Student: The target is a fluoroacetyl-CoA-specific thioesterase-like domain-containing protein from Actinomycetota.

Target sequence: MKSPEEVIGTVGLTVMTVRAGDTSVAMGIGDLPIVSQSHLMSLMEHAAIISMDEHLDPDESTIPISFEMITLSPASIGAELNGISRCIEVENRELTFECEVYEGERQVAAAMIKRSAVERVSFLARTAAQSLISEN

Starting minibinder: MTKKEKRINKRLKKGHKKFREILKQFKEHLKAAEKHGPDSLHAEYTEGVNDLRMASKIVLKKYPKSAYYKHWKKLLKKIDKLYKEFKALD

This is the structural model for those sequences.
Amino acid sequence: MKSPEEVIGTVGLTVMTVRAGDTSVAMGIGDLPIVSQSHLMSLMEHAAIISMDEHLDPDESTIPISFEMITLSPASIGAELNGISRCIEVENRELTFECEVYEGERQVAAAMIKRSAVERVSFLARTAAQSLISEN
Amino acid sequence: MTKKEKRINKRLKKGHKKFREILKQFKEHLKAAEKHGPDSLHAEYTEGVNDLRMASKIVLKKYPKSAYYKHWKKLLKKIDKLYKEFKALD
Repeated sequence: MKSPEEVIGTVGLTVMTVRAGDTSVAMGIGDLPIVSQSHLMSLMEHAAIISMDEHLDPDESTIPISFEMITLSPASIGAELNGISRCIEVENRELTFECEVYEGERQVAAAMIKRSAVERVSFLARTAAQSLISEN
Repeated sequence: MTKKEKRINKRLKKGHKKFREILKQFKEHLKAAEKHGPDSLHAEYTEGVNDLRMASKIVLKKYPKSAYYKHWKKLLKKIDKLYKEFKALD
């Protein structure tokens, strides 16, 4: 991973158009035909991942650590949503992102996301080892 | 063979295959480090190989009568060799 000075301030942008399958009612997590919290979260996480494309080593990935979100306005089927994530802090290998979702100028959601940079093969080795020895 | 023994052997078979697949990737990192020198991730690779090594030792201690005991013993020898090779480049 590049230095904190190079990583802090990086921005990722994503877009989605809300389809019927993206709604809370379609997901079974509500009874209204509005974009689900799950898809808003995915949009912002994807923007955070994109922001790091040029700042990770080829053997690195990021994993999710935490996600704190508020929904500010609903969005209906057909809405075009723009997700924006900015890296605002780097501590060791932990990245903090300030995230927002807009329909035009109207803010739909805000979040604070934490992700950690990991070396991919060593991370998979650790999870494989833990999975193998954790059964009692 | 009991139901518990069948479940243990199936898990050890899957784990053995998964460890072998991960070791192939560590071997590629070692080849690169031997050719070009260790990179900034060398310590992470070494820790990852050690995680597999420690887990393999636990498997052999916990399941000495498993149908896959000899397979795991042979695998640990390969992991031990790979670990030493990574440590030599520290």

Tutor: All structures and binding effects discussed here are computed predictions, not experimental measurements.

Student: What does the swap E44D do? In the binder's second helix, E44 rests against target E119 and makes a backbone hydrogen bond with S122.

Tutor: The predicted effect is strongly positive, and this variant becomes the current lead. D44 keeps the E119 contact, loses the S122 bond and forms a salt bridge with target R93, while binder L41 gains contact with target E60. The shorter side chain probably places its negative charge better for R93.

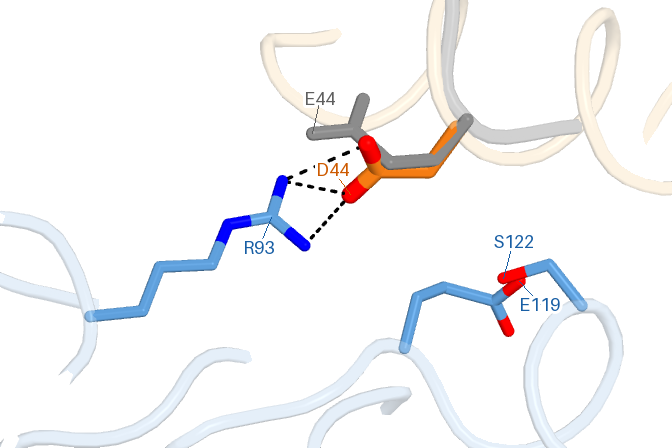
E44D beside target R93, E119 and S122, with the old side chain gray, the new one orange and target residues blue. Here and below, any dashes link polar atoms that lie close in one sampled model; only those that persist from model to model count as bonds in the text.

Student: What about E47L? Further along that helix, E47 only grazes target R126.

Tutor: It ranks worse than the current lead. L47 makes no lasting contact with the target, so the swap may simply leave a greasy side chain exposed to water.

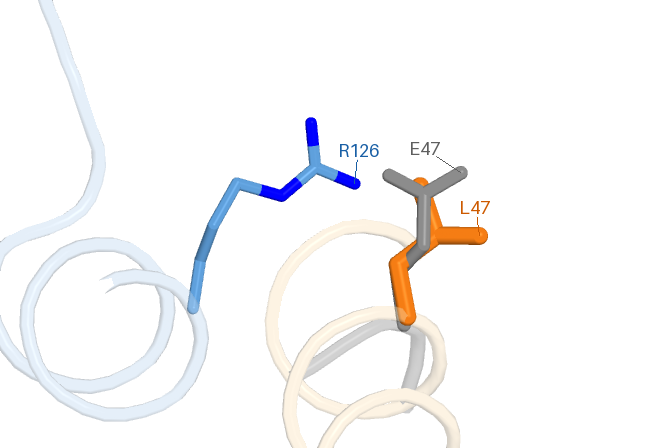
E47L with target R126.

Student: L52, also in the second helix, lies against target A125. How does L52F fare?

Tutor: Predicted affinity decreases. F52 still meets A125, binder K62 gains a hydrogen bond to target N136, and binder D39 no longer sits near the like charge of target D59. Those changes don't explain the loss, though the ring may be too bulky here.

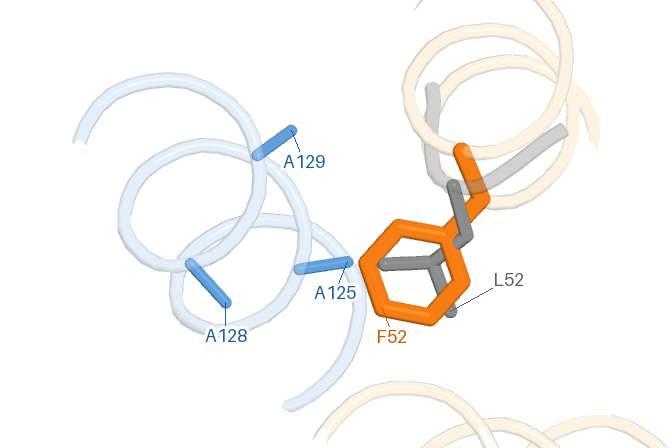
L52F with target A125, A128 and A129.

Student: And G48A? This glycine in the second helix lightly brushes target S122 and A125.

Tutor: It scores far below the current lead, and the binder can no longer be placed reliably. The helices may approach so closely here that even a methyl group gets in the way.

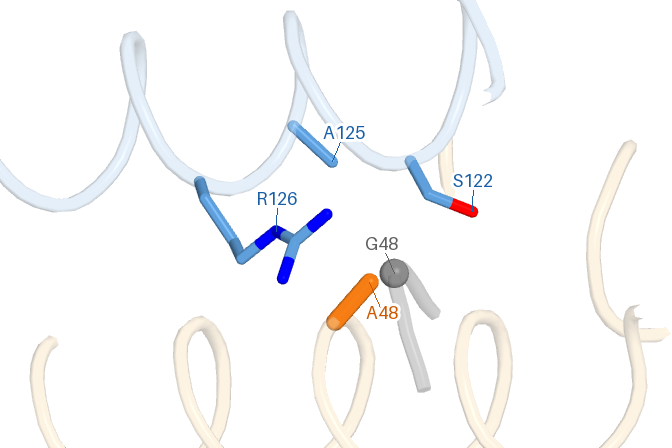
G48A with target S122, A125 and R126.

Student: In the binder's first helix, F26 sits against target V121, S122 and A125. What happens with F26Y?

Tutor: The predicted effect is negative. Y26 keeps V121 and A125 and hydrogen-bonds to S122, while binder D44 gains a backbone bond with S122. Perhaps these bonds don't repay the cost of taking a hydroxyl out of water into a largely nonpolar patch.

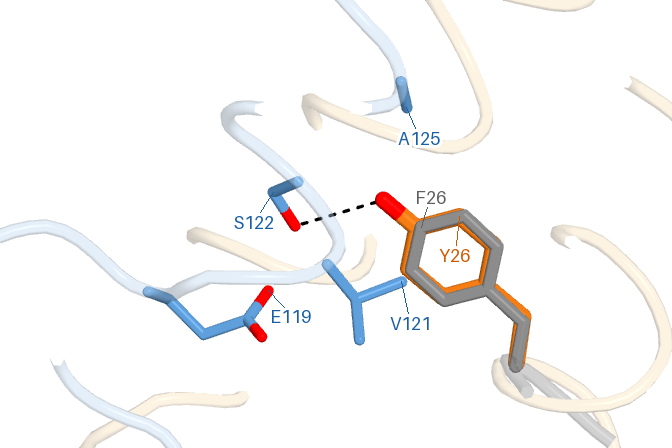
F26Y with target E119, V121, S122 and A125.

Student: Y45, in the second helix, hydrogen-bonds to target D59 and leans on E119. What does Y45F give?

Tutor: This variant ranks worse. F45 still leans on E119 but cannot bond to D59, which suggests that this acidic patch favors a hydrogen-bond donor.

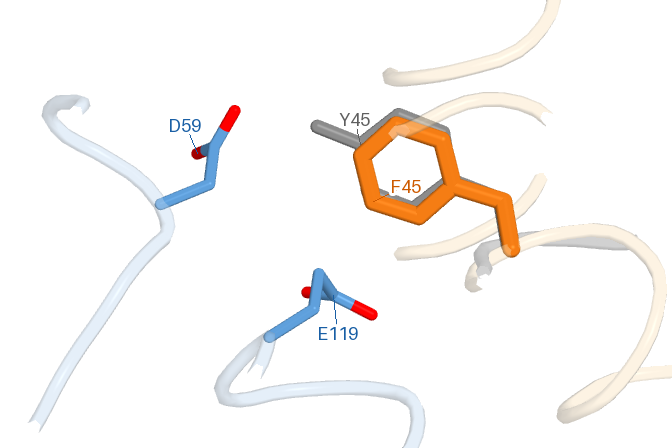
Y45F with target D59 and E119.

Student: How about I22V, Q25L and V59L together? In the first helix, I22 contacts target A125 and Q25 contacts V121. In the second, V59 contacts target L132.

Tutor: Predicted affinity decreases sharply, and no dependable binding arrangement emerges. The swaps may disturb the fit along the target helix, but none can be blamed individually.

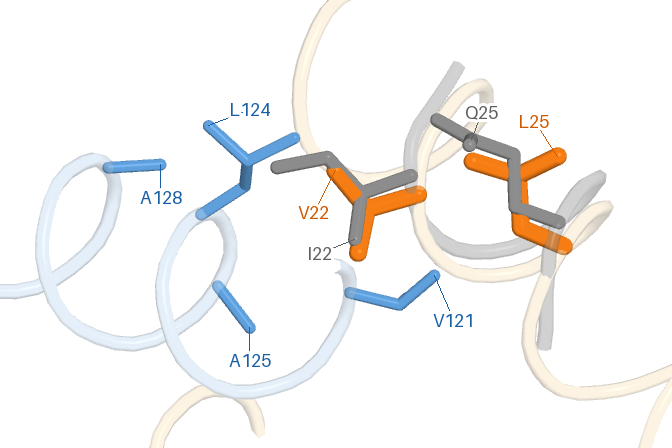
I22V and Q25L with target V121, L124, A125 and A128.

Student: What does D44W do? In the current lead, D44 pairs with target R93 and touches E119.

Tutor: It ranks far worse. W44 spreads over target R93, A117, V118 and E119, but the salt bridge is gone. Since glutamate also trails aspartate here, the position seems to suit a short acid more than a broad surface.

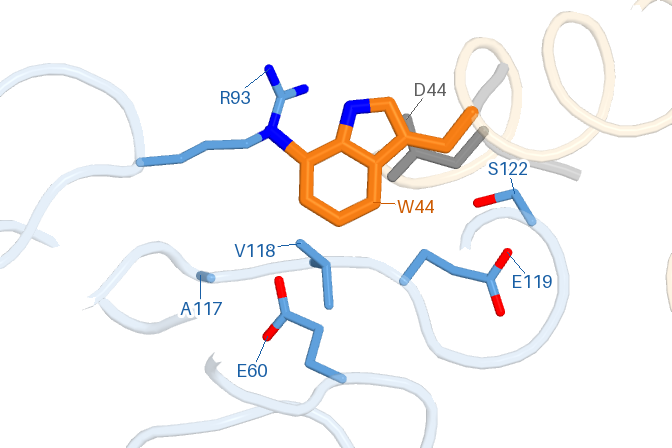
D44W with target E60, R93, A117, V118, E119 and S122.

Student: F19, in the first helix, covers target A128, A129 and L132. What about F19L?

Tutor: That scores below the current lead. L19 retains only L132. Alanines leave a shallow nonpolar surface, which the larger ring probably fills better.

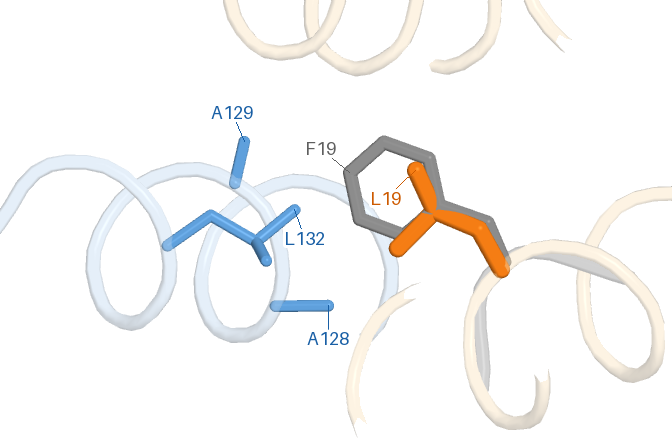
F19L with target A128, A129 and L132.

Student: And E47T, at the glutamate that skims target R126?

Tutor: The ranking is essentially unchanged, so E47 stays. T47 also just skims R126. Binder R11 gains a salt bridge to target E135, binder K62 bonds to target N136, and the repulsive approach of binder D39 to target D59 disappears, all without net benefit. Taken with E47L, this suggests that polarity matters more here than charge.

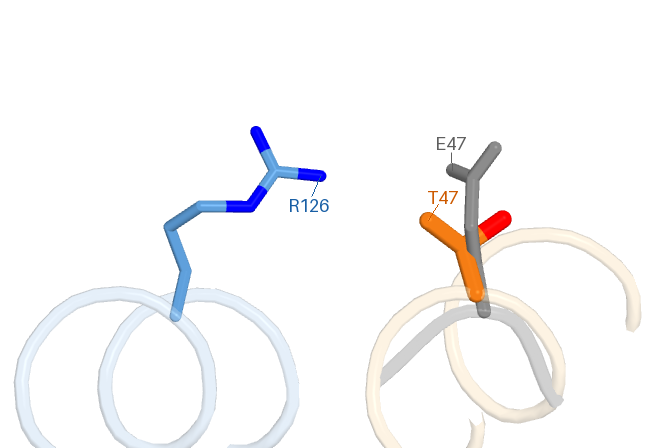
E47T with target R126.

Student: Binder V59 rests on target L132. How does V59W compare?

Tutor: Predicted affinity decreases. W59 keeps that contact, binder R11 gains a hydrogen bond to the backbone of target S131, and binder D39 again avoids target D59. The contacts offer no clear explanation, though tryptophan may crowd its neighbors.

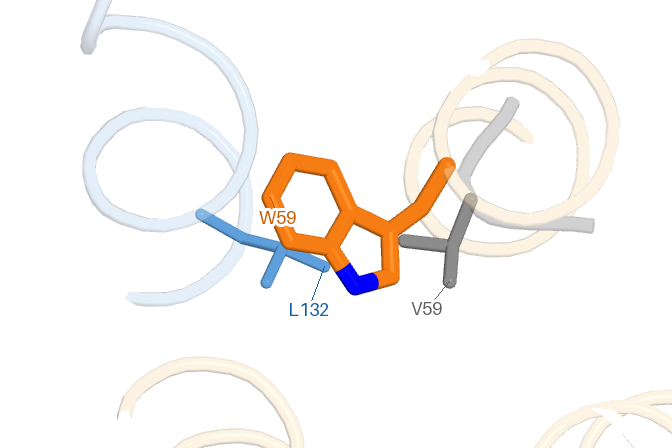
V59W with target L132.

Student: What about L41H? Near the start of the second helix, L41 lies against target E60 and E119.

Tutor: It ranks better and becomes the current lead. H41 preserves both contacts and adds a hydrogen bond to target D57, while binder R11 gains a salt bridge to target E135. A polar ring that can donate a hydrogen bond plausibly suits these acidic surroundings better than leucine.

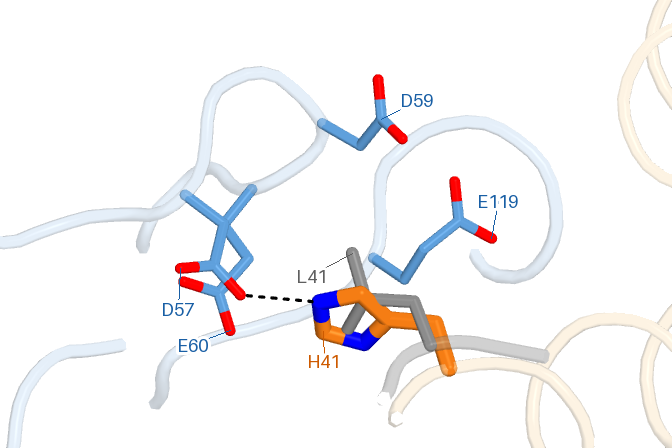
L41H with target D57, D59, E60 and E119.

Student: How do F19M, I22E and H29Y fare together in the first helix? F19 covers target A128, A129 and L132, I22 meets A125, and H29 is in faint contact with target D59, E119 and V121.

Tutor: The predicted effect is strongly negative, and the binder's position becomes uncertain. Losing the ring at 19 and putting a charge against a nonpolar surface at 22 are both plausible causes, but this variant cannot separate them from each other or from H29Y.

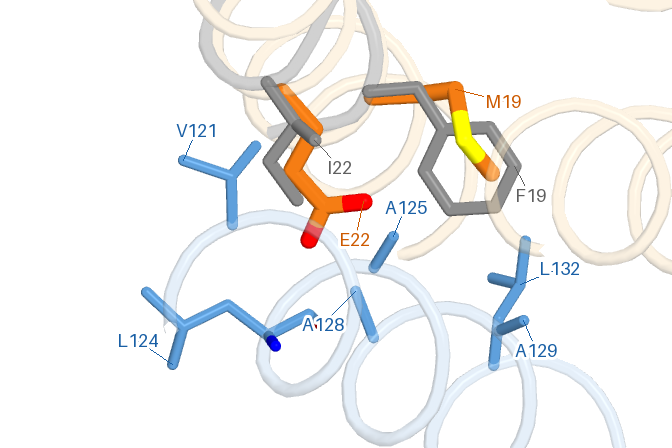
I22E and F19M, with the variant overlaid on the earlier design's pose, beside target V121, L124, A125, A128, A129 and L132.

Student: What about K18R, S40K and Y45R? K18 in the first helix grazes target A128, and S40 in the loop grazes D57. Y45 bonds to target D59 and touches E119.

Tutor: This variant scores above the current lead and replaces it, carrying all three swaps forward. R18 only brushes target L124 and A128. K40 forms a salt bridge with target D57 and a hydrogen bond to the backbone of M1. R45 forms salt bridges with target D59 and E119, while binder D44 loses its E119 contact. Matching the acidic patch with positive charge is the likely reason, although no single swap can be credited.

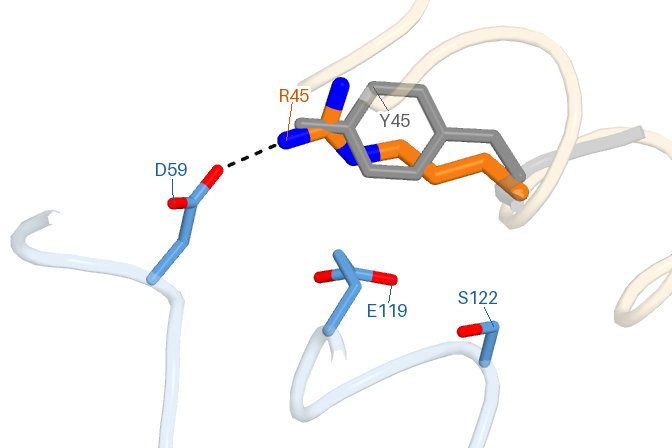
Y45R with target D59, E119 and S122.

Student: R11, in the first helix, bonds to the backbone of target L132 and lies against E135 in a salt bridge. What does R11F do?

Tutor: The predicted effect is neutral, so R11 stays. F11 gives up those polar bonds and rests on L132. The nonpolar contact may compensate, or this edge of the interface may contribute little.

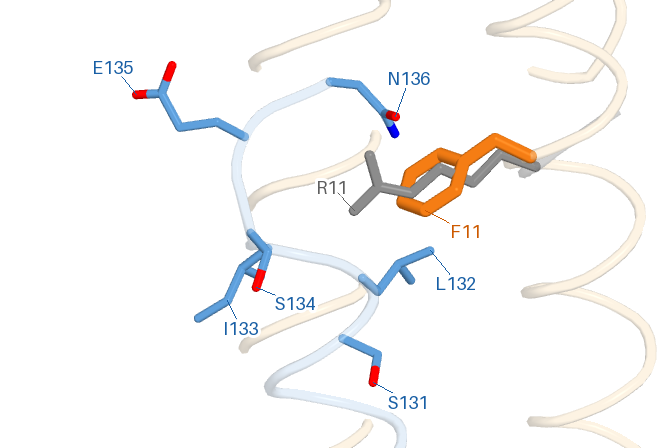
R11F with target S131, L132, I133, S134, E135 and N136.

Student: And H71Y? H71, in the third helix, has no persistent contact with the target.

Tutor: It ranks about level with the current lead and isn't kept. Y71 doesn't engage the target either, which probably explains the indifference.

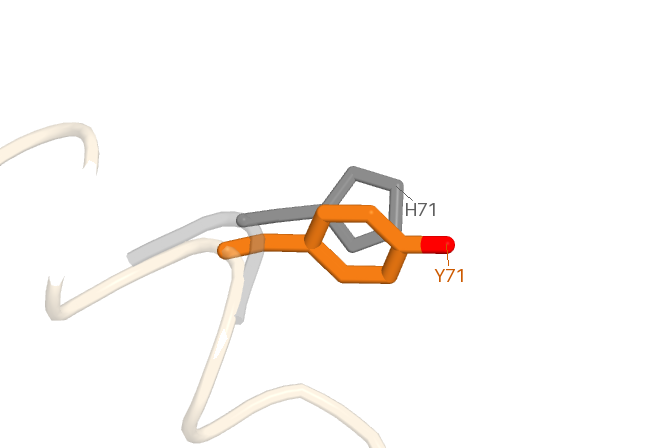
H71Y, with no target residue near enough to be drawn.

Student: Which design comes out best overall?

Tutor: The one carrying K18R, S40K, L41H, E44D and Y45R. It ranks far better than the start, and its interface is predicted with confidence.

Final sequence: MTKKEKRINKRLKKGHKRFREILKQFKEHLKAAEKHGPDKHHADRTEGVNDLRMASKIVLKKYPKSAYYKHWKKLLKKIDKLYKEFKALD

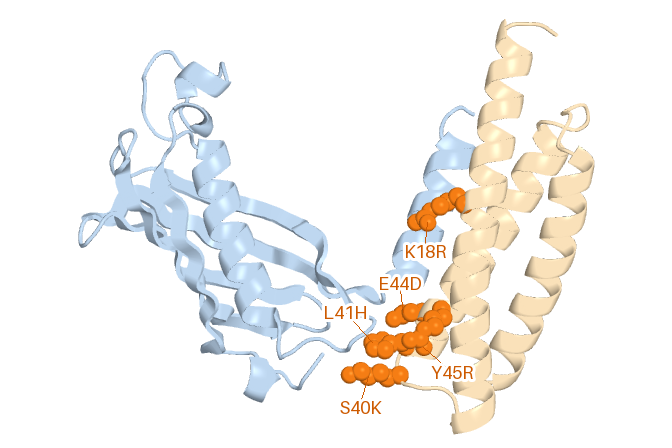
The whole final complex, with the target pale blue, the binder pale orange and side chains that differ from the start as orange spheres.

Student: So what does this target want from a binder?

Tutor: The predictions favor a close, mostly nonpolar fit along the target helix from V121 to I133. Binder F19, I22, Q25, F26, L52, A55, I58, V59 and W72 cover that surface, and D51 pairs with target R126. Among the residues compared, phenylalanine is preferred at 19 and 26, leucine at 52, valine at 59 and glycine at 48.

Beside that helix, they favor complementary polar groups: a short acid at binder 44 for target R93, and histidine at 41 for target D57. Positive side chains at 40 and 45 also appear to suit target D57, D59 and E119, though that evidence comes from a combined variant. Binder positions 11 and 71 look tolerant, and 47 accepts threonine as well as glutamate.

The predictions argue against added bulk at binder 44, 48, 52 or 59, a smaller side chain at 19, a hydroxyl at 26, leucine at 47 and losing the hydrogen-bond donor at 45. Extra contacts alone are no guarantee, since several variants gain them and still rank worse.